Mutating a minibinder against an FMN-binding domain-containing protein

The target was an FMN-binding domain-containing protein from Actinomycetes.

Target sequence: MTGTATGRVSSTPYGPVQVAVTMVKGRITGIRALRTPTDAARSRQIAAMAVPRLTREALDAQGAGIDAVSGASYTSQGYVQSLQSALDRAGARAH

Starting minibinder sequence: MVDLEEVVKEAVKNGEVGVPVGGVVLELTKSGDRFIVSIFLPKKGLEAAYLAKSPKNEEERKKAVKEIKEALKEAKKEFEEALSQ

Predicted structure:
Amino acid sequence: MTGTATGRVSSTPYGPVQVAVTMVKGRITGIRALRTPTDAARSRQIAAMAVPRLTREALDAQGAGIDAVSGASYTSQGYVQSLQSALDRAGARAH
Amino acid sequence: MVDLEEVVKEAVKNGEVGVPVGGVVLELTKSGDRFIVSIFLPKKGLEAAYLAKSPKNEEERKKAVKEIKEALKEAKKEFEEALSQ
Repeated sequence: MTGTATGRVSSTPYGPVQVAVTMVKGRITGIRALRTPTDAARSRQIAAMAVPRLTREALDAQGAGIDAVSGASYTSQGYVQSLQSALDRAGARAH
Repeated sequence: MVDLEEVVKEAVKNGEVGVPVGGVVLELTKSGDRFIVSIFLPKKGLEAAYLAKSPKNEEERKKAVKEIKEALKEAKKEFEEALSQ
């Protein structure tokens, strides 16, 4: 289980969220947030605050079973859905 | 020009450092015996982050700096593609 996988785009009321993961020997070694809600200034502020926190949580937890960031519930949900999709794809490629 | 060797030294000493580098933000944060290396555009909500081992000596620091340089290059390319859609 070594490689890179891009998650599905997760739609939220504020815009799309998409992440990709890099796996080495079955562990998450990197996460990239490639699309986040940026159309409105409020959505950009929420993403700028939430995305780094979600990424840190996911790296620490080694998965998508992480807490939503307060004040960013839709962005958090979109992040988690896309991340889980990426992990599922990474697992399928490893087999 | 940011001195990445000093950035890494500061991260090892203090457990956290963040600096702007060439239009992105580079942040290193201690997580156990590793660092999370984050490269991000806050106003665009884009990020590339990876786990790196904490360097124990000068040779490992030089390797970490080389890794960060490559990661900055890769992140910039990926961010440009994401913004172009």

Every structure and every effect on binding described here came from a computational prediction, and none was measured.

The first trial, E47R/E78L, gave a poorer predicted binder than the starting design, with no reliable placement on the target. Binder Glu47 had paired its backbone with target Ala33, packed on Pro52 and Thr55, and hydrogen-bonded to Thr55. Binder Glu78, on a helix, had lain against target Leu34 and formed a salt bridge with Arg32. Leucine cannot make that bridge, and replacing both acids may have been unfavorable against an arginine-rich surface. The starting design remained the parent sequence.

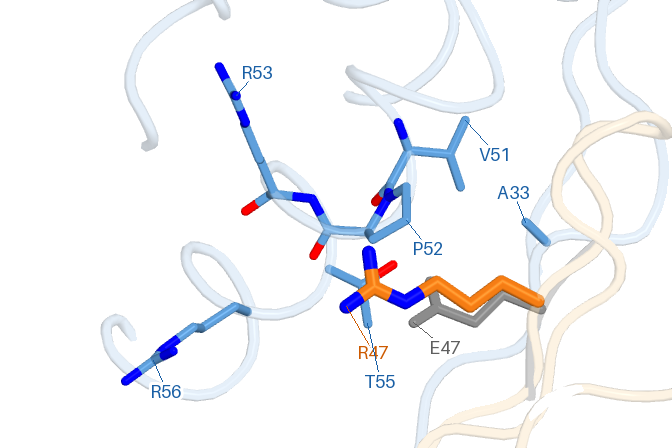
E47R laid onto the parent's pose near target Ala33, Pro52 and Thr55, with the old side chain gray, the new one orange and target residues blue. In every panel, a dashed line is a polar contact in that particular model; the description keeps to bonds found in a majority of the models.

S31N/L46V was also a poorer predicted binder, and its pose was uncertain. Binder Ser31 had hydrogen-bonded to target Asp60, while binder Leu46 had packed on target Leu34. Asparagine can still donate a hydrogen bond, and valine may be too short to reach Leu34, but either mutation could have been responsible.

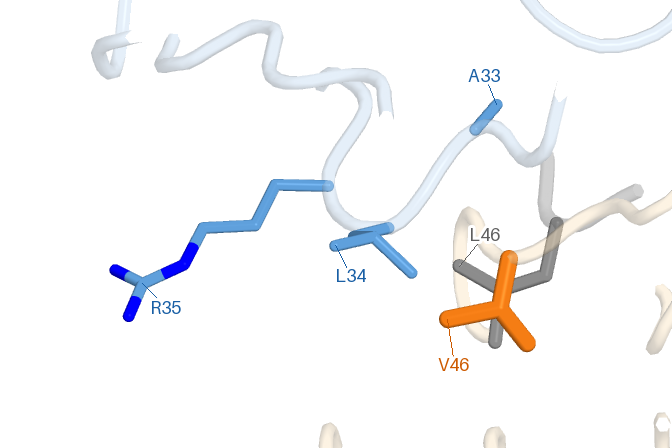
L46V beside target Ala33, Leu34 and Arg35.

Next came I36D/Y50K, a poorer predicted binder that could not be placed with confidence. Binder Ile36 had rested on Arg56 and Leu59 of a target helix, whereas binder Tyr50 only grazed target Thr29 and Gly30. Putting a charge against Leu59, close to the acidic Asp60, was a plausible cause, although Y50K may have contributed.

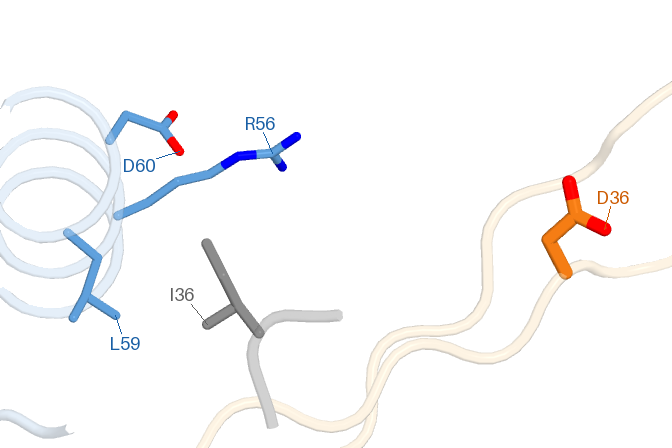
I36D laid onto the parent's pose near target Arg56, Leu59 and Asp60.

S31R/E47M produced a better predicted binder and became the parent sequence. Binder Arg31 replaced serine's hydrogen bond to target Asp60 with a salt bridge, a natural pairing for an acidic side chain. Binder Met47 kept the backbone pairing with target Ala33 and extended its packing to Val51, but lost the hydrogen bond to Thr55. Elsewhere, binder Gly45 lost its backbone hydrogen bond to target Thr36, and binder Lys44 came near the like-charged target Arg44. The new salt bridge or the added packing presumably outweighed these costs.

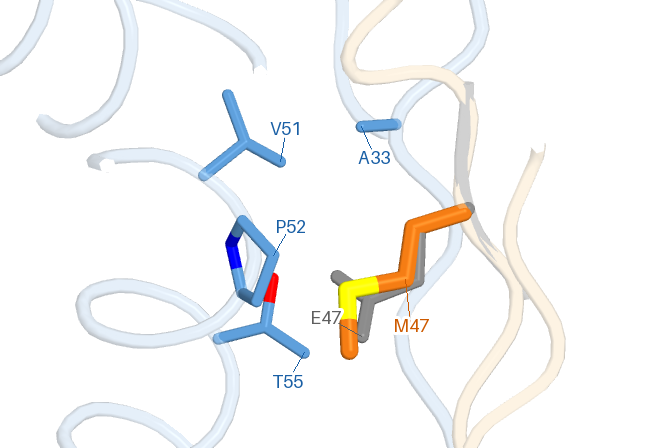
E47M among target Ala33, Val51, Pro52 and Thr55.

F40I/M47E was a better predicted binder again and was carried forward. Binder Phe40 had made no steady target contact, but isoleucine at this strand position packed on target Pro52, whose ring offers a nonpolar surface. Restoring binder Glu47 recovered the hydrogen bond to target Thr55. The bond from binder Gly45 to target Thr36 also returned, and the close approach of like charges disappeared. The credit could not be divided between the mutations, but methionine was evidently unnecessary. The parent sequence now differed from the start by S31R/F40I.

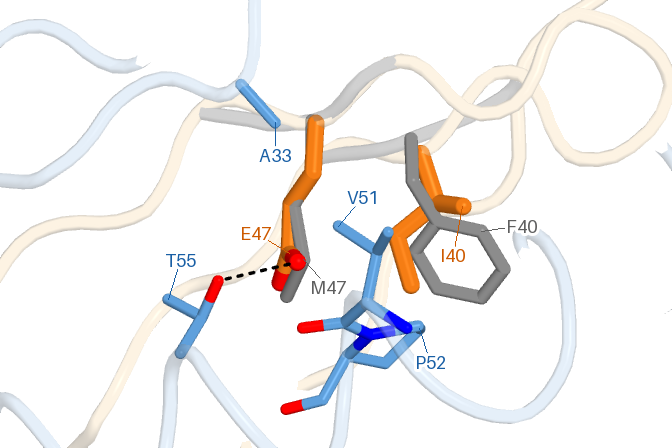
M47E and F40I with target Ala33, Val51, Pro52 and Thr55.

With G45K/A82E, the design became a much poorer predicted binder and had no dependable pose. Binder Gly45 had brought its backbone up to target Thr36, and binder Ala82 had just brushed target Leu34. Lysine may have crowded the first site or been repelled by target Arg44, while glutamate offered a charge to a nonpolar neighbor.

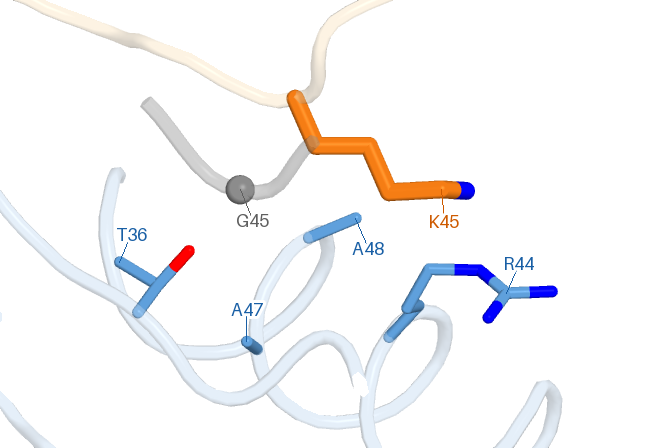
G45K near target Thr36, Arg44, Ala47 and Ala48.

I36V/L51M, although chemically conservative, yielded a far poorer predicted binder. Binder Val36 still touched target Leu59 but no longer reached Arg56. Binder Met51 kept leucine's backbone pairing with target Thr29 and its packing on Leu59. The shorter side chain at 36 or the more flexible one at 51 may have loosened the fit, though the contacts changed little for so large a drop.

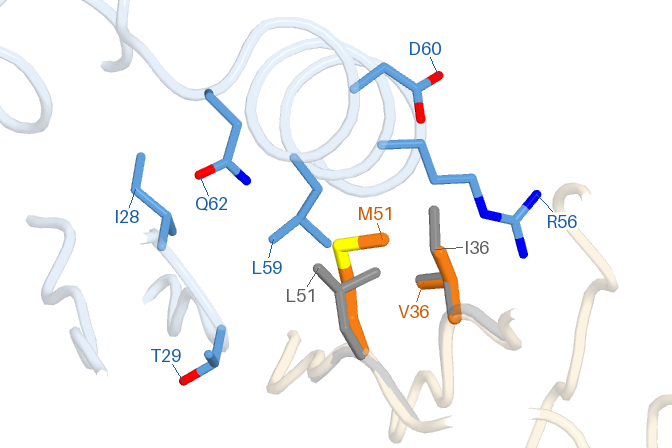
L51M and I36V with target Thr29, Arg56, Leu59 and Asp60.

The single mutation A49T made a much poorer predicted binder. Binder Thr49 retained alanine's backbone pairing with target Ile31 and added packing on Thr55. However, binder Ile36 lost contact with target Leu59, and binder Glu78 with target Leu34. The branched side chain probably wedged the surfaces apart, showing how a new contact can come at the expense of others.

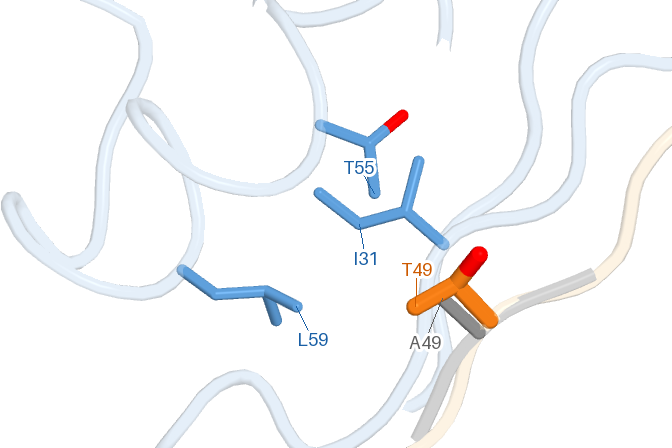
A49T facing target Ile31, Thr55 and Leu59.

G45T/L51I resulted in a far poorer predicted binder, for which no convincing complex emerged. Binder Gly45 and Leu51, at opposite ends of the same strand, had made backbone hydrogen bonds to target Thr36 and Thr29, respectively. Both replacements branch right next to the backbone and could have hindered that close approach.

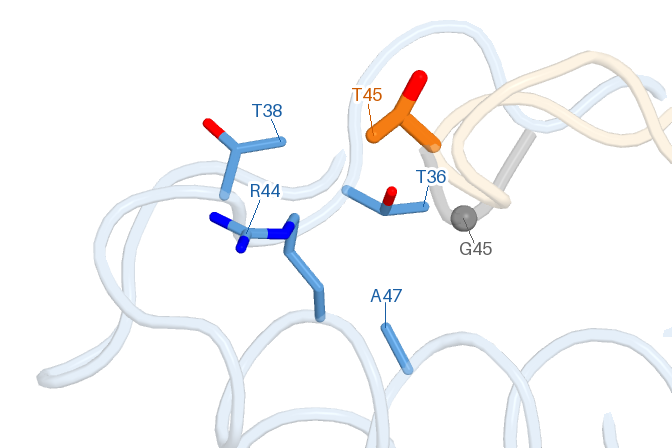
G45T near target Thr36, Thr38 and Arg44.

K43D/K44L was about as good a predicted binder as the parent sequence and was not adopted. In this binder loop, Asp43 only skimmed the target, as lysine had. Leu44 kept the backbone hydrogen bond to target Thr36 and added packing on Thr38 and Arg44. Binder Leu46 gained contact with target Arg35 and Thr36, while binder Gly45 lost its bond to Thr36. The gains and the loss may have canceled out.

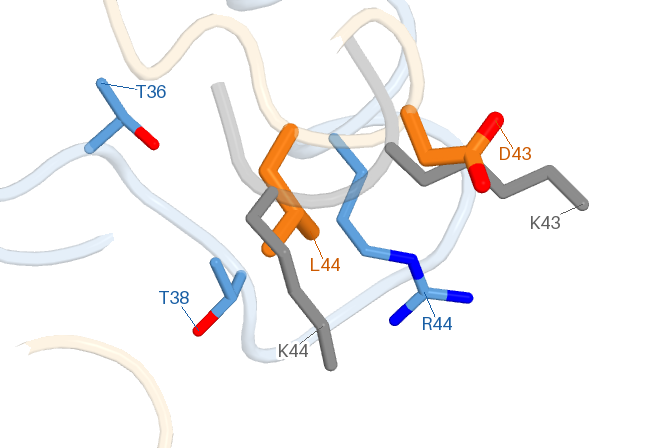
K44L and K43D beside target Thr36, Thr38 and Arg44.

A much poorer predicted binder came from T29S/A49V, whose position on the target was unresolved. Binder Thr29 had been only lightly in touch with target Arg56, whereas binder Ala49 sat in the middle of the strand pairing, opposite target Ile31. Valine is shaped like threonine, so the likeliest reading was again a lack of room at 49, though T29S was not tested alone.

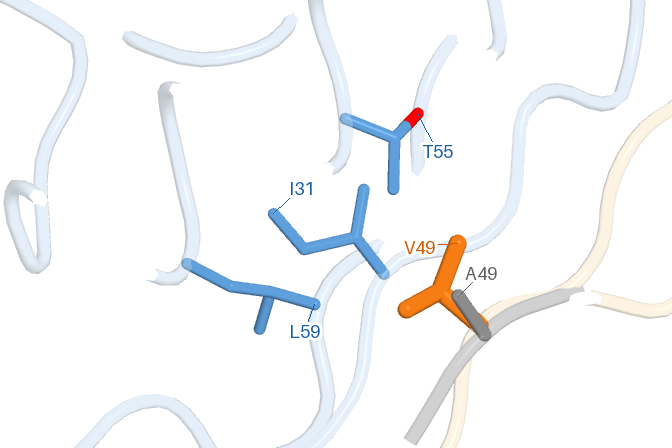
A49V laid onto the parent's pose near target Ile31, Thr55 and Leu59.

A48I/V65L proved a poorer predicted binder. Binder Ile48 packed on target Arg32 just as alanine had, and binder position 65 made no steady target contact before or after. Binder Lys44 gained packing on target Thr38, but binder Gly45 lost its bond to Thr36 and binder Glu78 lost contact with Leu34. Either mutation might have shifted the binder slightly.

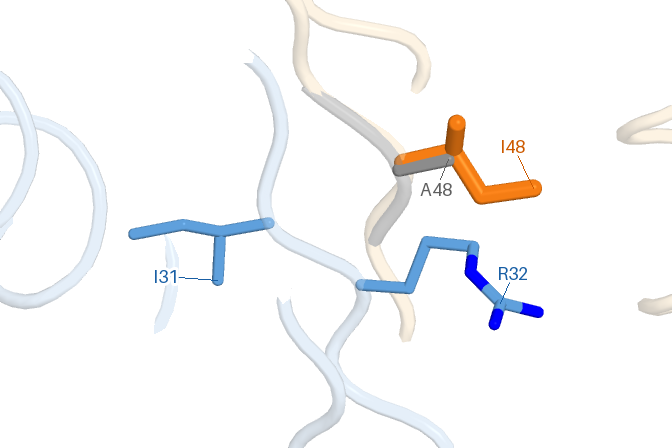
A48I next to target Ile31 and Arg32.

R31N on its own gave a far poorer predicted binder. Binder Arg31 had both packed against target Asp60 and formed a salt bridge with it, whereas asparagine made only a hydrogen bond. This comparison suggested that arginine's charge and reach mattered, and that S31R had contributed to the earlier gain.

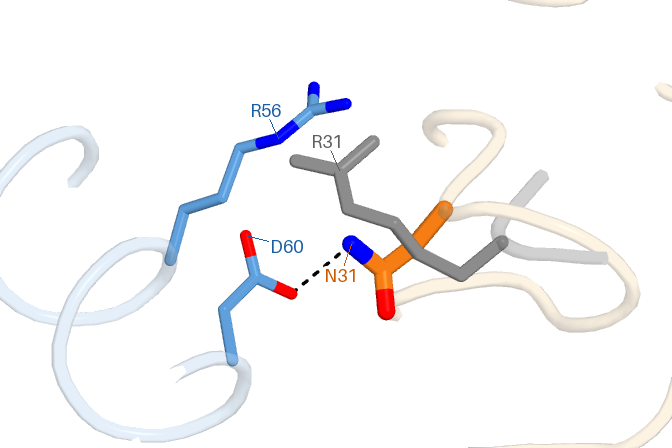
R31N near target Arg56 and Asp60.

A82L was a better predicted binder and became the new parent sequence. Near the end of the binder's last helix, alanine had scarcely reached target Leu34, but leucine packed against it. Binder Glu78 gave up its own contact with Leu34 while keeping its salt bridge to Arg32, and binder Thr29 settled against target Arg56. Covering a hydrophobic side chain with another one probably accounted for the gain.

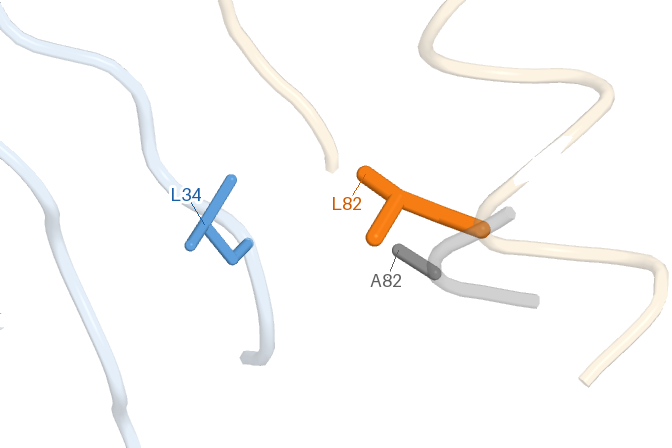
A82L beside target Leu34.

L46Y/E78Y turned out to be a much poorer predicted binder, lacking a trustworthy pose. Binder Leu46 had packed on target Leu34, and binder Glu78 had paired with target Arg32. The tyrosines may have been too bulky for this region, and Tyr78 could not supply the negative charge for a salt bridge.

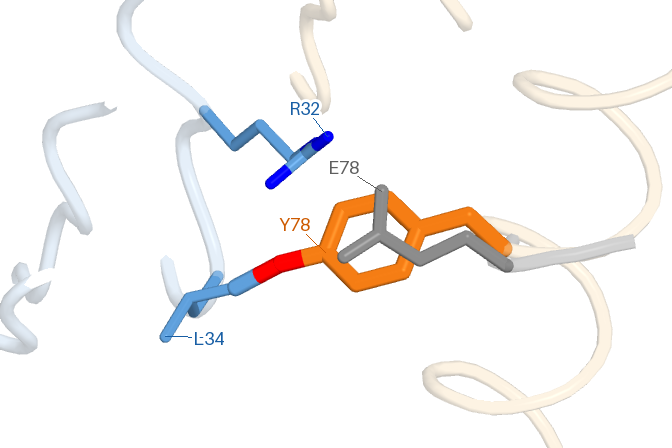
E78Y near target Arg32 and Leu34.

G45T alone was a far poorer predicted binder, again without a credible placement. This change was therefore enough to disrupt the modelled complex without L51I. Binder Gly45's bond to target Thr36 had been lost harmlessly in other variants, so glycine's small size or backbone freedom probably mattered more than the bond itself.

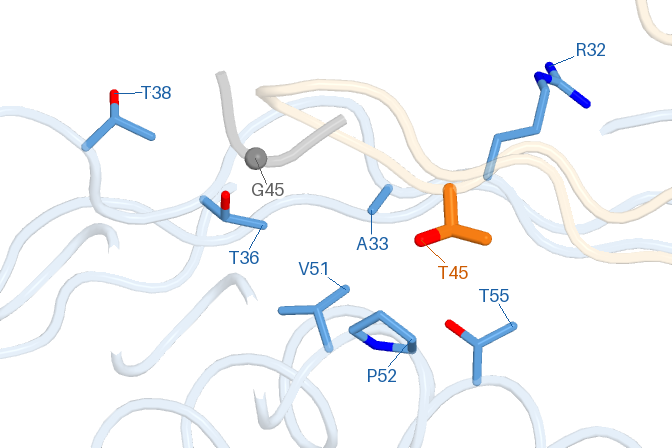
G45T laid onto the parent's pose near target Thr36, Thr38 and Val51.

The best design carried S31R/F40I/A82L. It was a far better predicted binder than the starting design, and its interface was modelled with confidence.

Final minibinder sequence: MVDLEEVVKEAVKNGEVGVPVGGVVLELTKRGDRFIVSIILPKKGLEAAYLAKSPKNEEERKKAVKEIKEALKEAKKEFEELLSQ

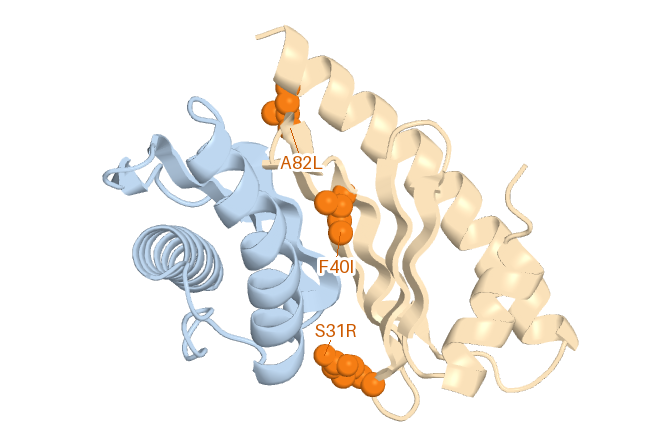
The final complex, with the target pale blue, the binder pale orange and side chains that differ from the start shown as orange spheres.

For this target, the predictions favored a binder strand whose Glu47, Ala49 and Leu51 paired through their backbones with target Ala33, Ile31 and Thr29, with glycine at binder position 45 and a small side chain at 49. They favored nonpolar cover for the target's hydrophobic spots: binder Leu46 and Leu82 on Leu34, Ile40 on Pro52, and Ile36 and Leu51 on Leu59. The preferred polar contacts joined binder Arg31 to target Asp60, Glu47 to Thr55, and Glu78 to Arg32, with binder Glu27 also bridging to target Arg56 in the final model. The clearest changes to avoid were threonine at binder position 45 or 49 and a short, neutral asparagine at 31. Paired mutations also argued, less firmly, against removing the acid at 78, shortening Ile36 or Leu46, or placing charges against the target's leucines.